Reading a nanobody interface through its mutations

The surface that this nanobody covers is a stretch of beta strands with their neighbouring loops, rich in small side chains such as threonine, alanine, serine and valine, with a lysine among them. It belongs to a glycoside hydrolase family 2 domain-containing protein, of which the target may be a single domain.

The target sequence is: MVIKVLAAESDLTAASNVGNATLVRLYNGHSAVSVITRKDSGGNVIGSATVLNGAVEVFEKNATDTLTASAGGASVKVVKIAFTR

The starting nanobody is: QVKLQESGGGLVQPGGSLRLSCASSVPIFRFFYMGWYRQAPGKQRELVAGISSDGSTNYADSVKGRFTISRDDAKNTVFLQMNSLTTEDTAVYYCNADSVVGGKYSEYWGQGTQVTVSS

Predicted starting complex, target first:
Amino acid sequence: MVIKVLAAESDLTAASNVGNATLVRLYNGHSAVSVITRKDSGGNVIGSATVLNGAVEVFEKNATDTLTASAGGASVKVVKIAFTR
Amino acid sequence: QVKLQESGGGLVQPGGSLRLSCASSVPIFRFFYMGWYRQAPGKQRELVAGISSDGSTNYADSVKGRFTISRDDAKNTVFLQMNSLTTEDTAVYYCNADSVVGGKYSEYWGQGTQVTVSS
Repeated sequence: MVIKVLAAESDLTAASNVGNATLVRLYNGHSAVSVITRKDSGGNVIGSATVLNGAVEVFEKNATDTLTASAGGASVKVVKIAFTR
Repeated sequence: QVKLQESGGGLVQPGGSLRLSCASSVPIFRFFYMGWYRQAPGKQRELVAGISSDGSTNYADSVKGRFTISRDDAKNTVFLQMNSLTTEDTAVYYCNADSVVGGKYSEYWGQGTQVTVSS
């Protein structure tokens, strides 16, 4: 799987829609698990996922949906991406 | 058992200020994220401001520079200072909080407080 990185990495110290991304690459650099929660723009929880220390996940979401990290948000790195063919 | 209670809403003239409070029945250090949302008549509820447990904040573009979210852990309260209000800020304002306990995510909502900006 090949990705295009479309922006600079940022963190999840605060809730973020990651530059209105529909695809987000997330790296958990926190020393423990972090639960990543997806909410729509109205604050309704759509779902959450436990992400282990050192794990990389790719999340699809609606552009305005936000992500939050339950722990270690300064060490949780996110970036807007697209898949190549 | 967790209760969030908003207060401080009311009627105010354009250009005025209000300070909303969200009191929690439990210590707010239990929540990794707290936020204010608002819903105007006929509109979808929208995020206004949020604050993480480490104090980091985020704001909707429409309120940046006018509203300030803050927290007081000793009082178990999150505040929203609203300055330079316009009629477009008229809405019910809701407090929201998120927690993870034993790997389980939970969220909590207050019942809302009305803010009316009218001349």

All structures and binding effects here are computed estimates, and only experiments could confirm them. Residues are numbered sequentially along each chain, without an antibody numbering scheme.

At the start, the binder's CDR1 loop lies against target Ala15 and Thr68 to Ser70, and CDR2 meets Thr13 and Ala14. CDR3 reaches Val35, Thr37, Lys39 and Val45, while the framework holds the target loop from Ser41 to Asn44. Each round mutates the current lead, the best design so far, and is compared with it.

Round 1 makes Ser56Gly in CDR2, where the serine rests against target Thr13. The variant is a better predicted binder and becomes the current lead. Gly56 only grazes Thr13 and Ala14, and binder Asn58 loses its contact with Ala14. Glycine may let the loop sit closer to the target, or adopt a backbone shape that other residues find awkward.

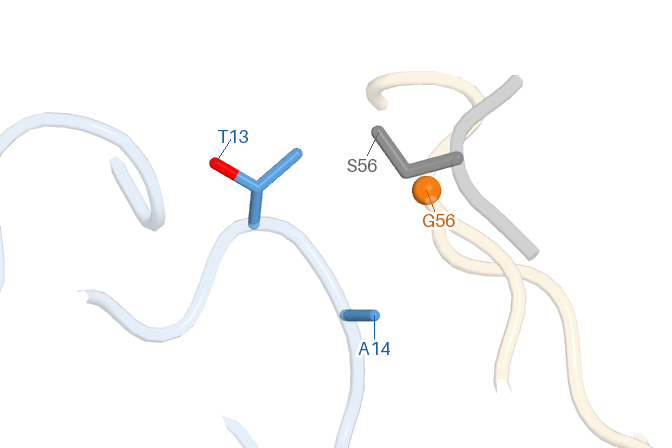
Ser56Gly near target Thr13 and Ala14, with the old side chain gray, the new one orange and target residues blue. Only one of the repeated predictions is pictured each time, with dashes for its possible hydrogen bonds; the text goes by what most predictions agree on, which may be fewer bonds.

Round 2 tries Gly56Gln, replacing the glycine that skims target Thr13 and Ala14. By the model, this design is much less likely to bind. Glutamine does lie against Thr13, so added contact need not help; its long side chain may crowd the site.

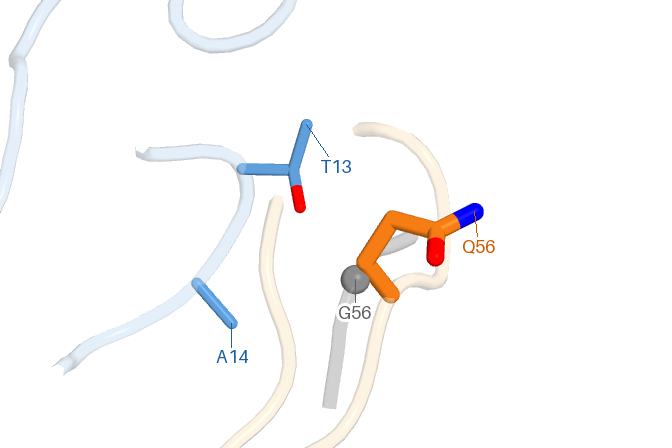
Gly56Gln beside target Thr13 and Ala14.

Round 3 combines Ser52Ala + Asp54Glu + Asn58Thr + Tyr105Arg. In CDR2, Ser52 hydrogen-bonds to the backbone of target Thr13, Asp54 brushes Thr13 and Gly72 to Ala74, and Asn58 meets Ala15. In CDR3, Tyr105 covers Thr37 and Val45. The combination is far inferior by the score. The model cannot place it reliably on the target, and this round cannot assign the loss to any one mutation.

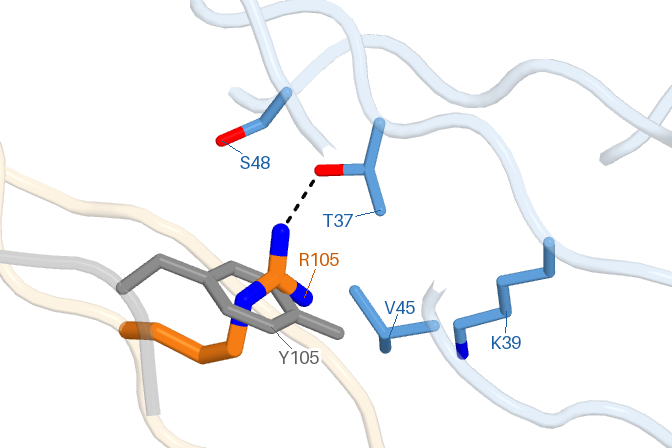
Tyr105Arg with target Thr37, Lys39, Val45 and Ser48.

Round 4 makes Glu107Val in CDR3, where the glutamate leans on target Val45. This design is superior by the score and takes over as the current lead. The new valine has only a faint contact with Val45, so tighter packing is an unlikely explanation. More plausibly, it helps to remove a charge from beside a nonpolar side chain.

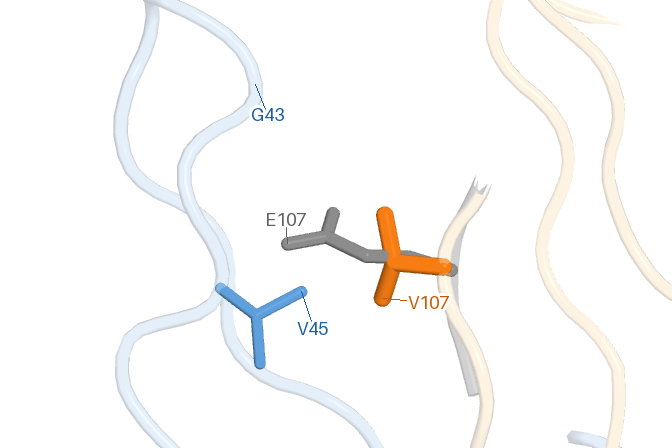
Glu107Val near target Gly43 and Val45.

Round 5 tests Ser52Ala alone, at the CDR2 serine that hydrogen-bonds to the backbone of target Thr13. The result is a poorer predicted binder. Alanine has no hydroxyl and scarcely reaches Thr13, and although binder Asn58 regains Ala14, that apparently does not make up for the missing bond.

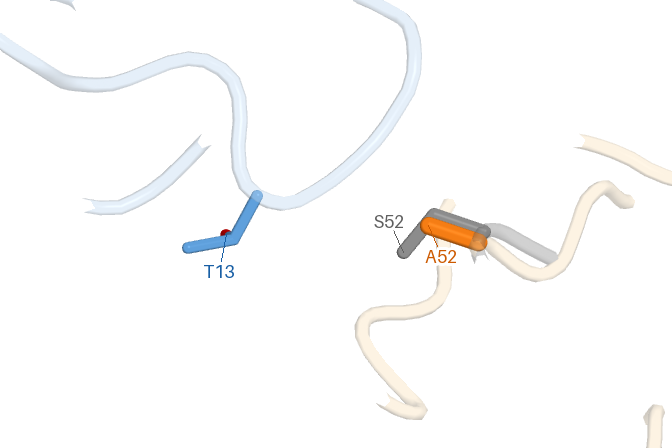
Ser52Ala next to target Thr13.

Round 6 introduces Gly102Arg at a CDR3 position with no lasting target contact. The score is essentially level, and the current lead stays. Arginine finds no stable partner either, which probably explains the tolerance. Elsewhere, binder Asp54 gains a hydrogen bond to the backbone of target Gly73, with no evident benefit.

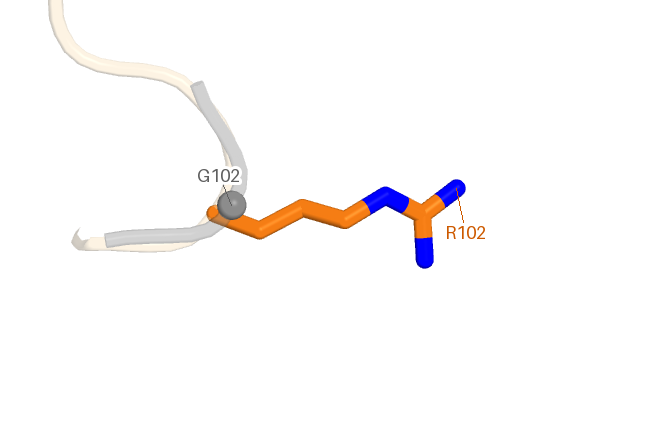
Gly102Arg, with no target residue near enough to be drawn.

Round 7 makes Val107Asn, replacing the CDR3 valine that lightly touches target Val45. By the model, the variant is about as likely to bind, so valine is kept. Asparagine settles against Val45. That a polar and a nonpolar residue serve similarly suggests that the earlier gain came from losing glutamate, perhaps its charge or its length.

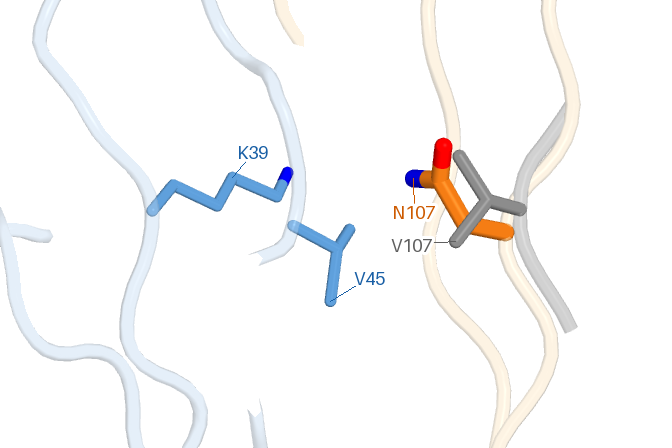
Val107Asn with target Lys39 and Val45.

Round 8 puts Gly56Asp into CDR2, where glycine just reaches target Thr13 and Ala14. The design is a much poorer predicted binder. Aspartate presses on Thr13, while binder Asn58 gains contact with Ala14 and Val107 with Val45. Charge could contribute, but neutral glutamine also fares badly, making a lack of room or backbone freedom the more general explanation.

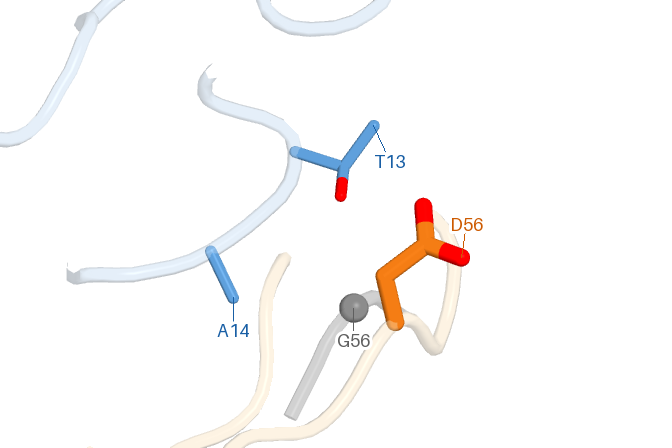
Gly56Asp beside target Thr13 and Ala14.

Round 9 tries Gly56Thr at the same lightly touching position by target Thr13 and Ala14. By the score, it is far inferior. Threonine sits against Thr13, and binder Asn58 shifts from Ala15 to Ala14. Even a short, neutral side chain seems to disturb how CDR2 is seated.

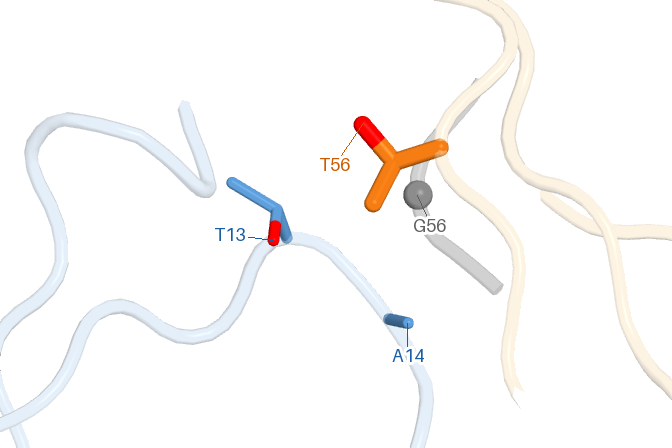
Gly56Thr beside target Thr13 and Ala14.

Round 10 combines Phe32Ser + Tyr33Lys + Gly56Met + Tyr105Phe. In CDR1, Phe32 lies over target Thr68, Ala69 and Ser70, and Tyr33 over Ala15 and Thr68. Gly56 skims Thr13 and Ala14, and Tyr105 rests on Thr37 and Val45. The model finds this variant much less likely to bind and gives it no trustworthy binding position. Losing the CDR1 rings and filling position 56 are both plausible causes, but the individual effects cannot be separated.

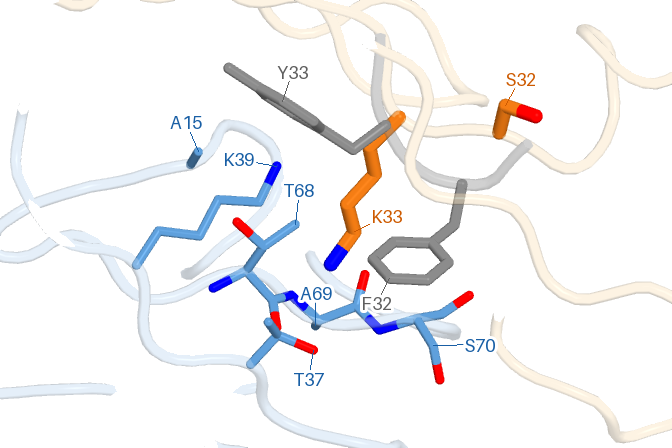
Tyr33Lys and Phe32Ser laid onto the earlier design's pose, with target Ala15, Thr37, Lys39 and Thr68 to Ser70.

Round 11 makes Phe32Pro alone, at the CDR1 ring spanning target Thr68 to Ser70. A far poorer predicted binder results. Proline keeps only the Ser70 contact, though binder Val107 moves against Val45. The broad aromatic face probably covers these small residues in a way that proline cannot, and proline may also distort the loop.

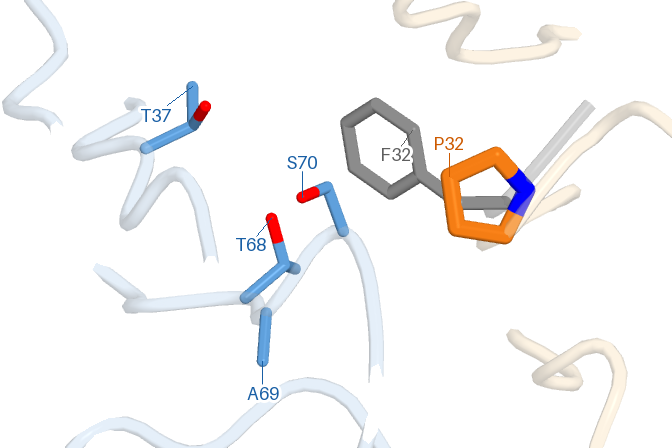
Phe32Pro with target Thr37, Thr68, Ala69 and Ser70.

Round 12 tests Tyr105Arg alone, at the CDR3 tyrosine lying across target Thr37 and Val45. The variant is inferior by the score, by a wide margin, and its placement is too uncertain for contacts to be read. Arginine presumably suits the methyl groups of this patch less well than a flat ring, and it brings positive charge near target Lys39. This mutation could by itself account for the loss in round 3.

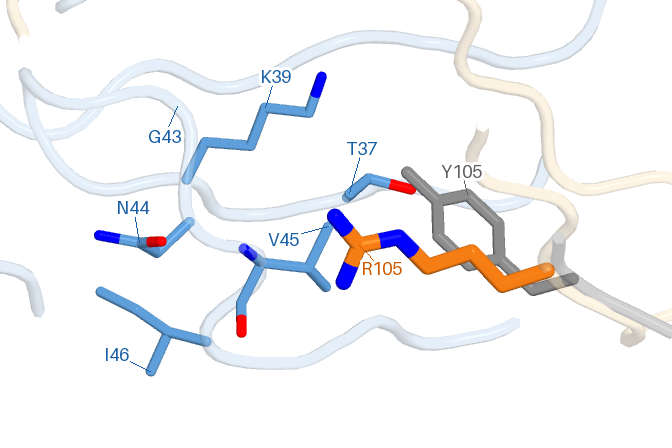
Tyr105Arg laid onto the earlier design's pose, with target Thr37, Lys39 and Gly43 to Ile46.

Round 13 combines Phe29Ser + Asp54Glu + Gly102Arg + Gly103Leu. Phe29 in CDR1 and the two CDR3 glycines make no persistent target contact, while Asp54 in CDR2 grazes Thr13 and Ala74. This design is more likely to bind, by the model, and all four mutations pass into the current lead. Glu54 hydrogen-bonds to the backbone of target Gly73, and Leu103 brushes Val33, Val35 and Thr50, while Ser29 and Arg102 still lack steady contacts. Either new interaction might help, but this round cannot divide the credit.

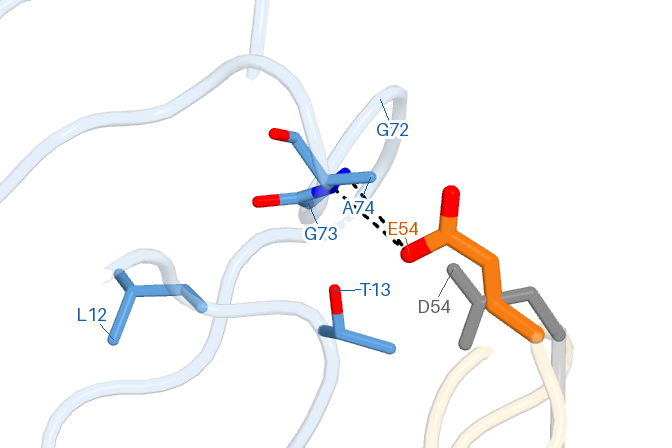
Asp54Glu with target Leu12, Thr13, Gly72, Gly73 and Ala74.

Round 14 makes Gly56Ser, returning the starting residue to the spot where glycine skims target Thr13 and Ala14. The reversion is a poorer predicted binder. Serine rests on Thr13, and binder Asn58 gains contact with Ala14 and a hydrogen bond to the Ala15 backbone, but Glu54 loses its bond to Gly73. A side chain at 56 again appears to reposition CDR2 unfavorably.

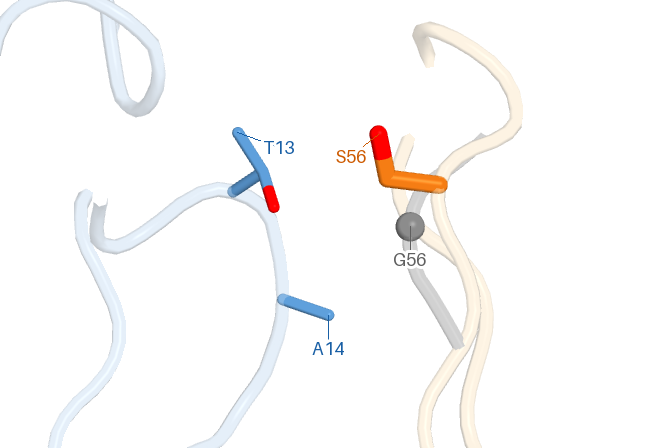
Gly56Ser beside target Thr13 and Ala14.

Round 15 applies Glu54Asp to the CDR2 glutamate that bonds to the backbone of target Gly73. By the score, the variant is inferior. Aspartate loses that bond and retains only a slight touch on Thr13. This isolates a contribution from Glu54, whose extra methylene probably reaches Gly73 more comfortably. The bond may not be the whole story, since aspartate forms it in round 6 without a gain.

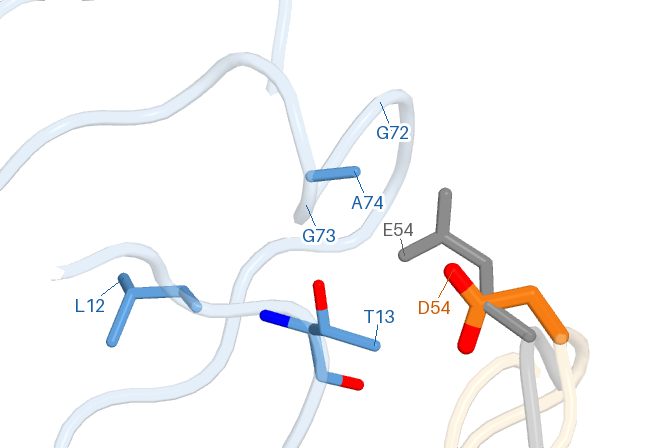
Glu54Asp with target Leu12, Thr13, Gly72, Gly73 and Ala74.

Round 16 tries Phe32Leu in CDR1, where the ring now rests on target Ala69 and Ser70. The model makes this design far less likely to bind. Leucine contacts only Ser70, while binder Tyr33 loses Thr68 and Val100 loses Val35. Being nonpolar is apparently insufficient: the size and flatness of phenylalanine seem to matter, perhaps also for supporting neighbouring contacts.

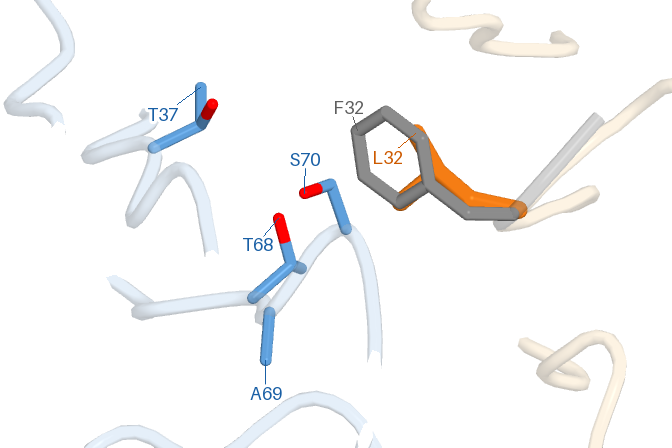
Phe32Leu with target Thr37, Thr68, Ala69 and Ser70.

The best design overall comes from round 13 and carries Phe29Ser + Asp54Glu + Ser56Gly + Gly102Arg + Gly103Leu + Glu107Val. It is a far better predicted binder than the start, and its interface is modelled with confidence.

Its sequence is: QVKLQESGGGLVQPGGSLRLSCASSVPISRFFYMGWYRQAPGKQRELVAGISSEGGTNYADSVKGRFTISRDDAKNTVFLQMNSLTTEDTAVYYCNADSVVRLKYSVYWGQGTQVTVSS

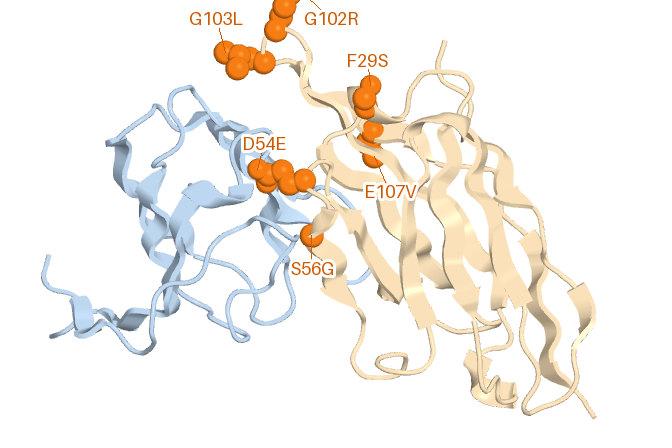
The final complex, with the target pale blue, the binder pale orange and side chains that differ from the start as orange spheres.

Against this target, the predictions favor aromatic rings over the small surface residues: binder Phe32 on target Ala69 and Ser70, and Tyr105 on Thr37 and Val45. In CDR2 they favor Ser52 and Glu54, which hydrogen-bond to the backbone of Thr13 and Gly73, together with glycine at 56. At 107, neutral valine and asparagine serve about equally, and 102 tolerates arginine.

Other contacts persist without being tested singly. Binder Asp98 forms a salt bridge and Asn96 a hydrogen bond with target Lys39, while Tyr33 covers Ala15 and Thr68, Asn58 meets Ala15, and Val100 meets Val35 and Ser70. Framework Tyr37, Arg45, Leu47 and Trp109 hold the target loop from Ser41 to Asn44.

The predictions argue against proline or leucine at 32, alanine at 52, the shorter aspartate at 54, arginine at 105 and glutamate at 107. They also disfavor every side chain tried at 56, where more contact with target Thr13 consistently accompanies weaker predicted binding.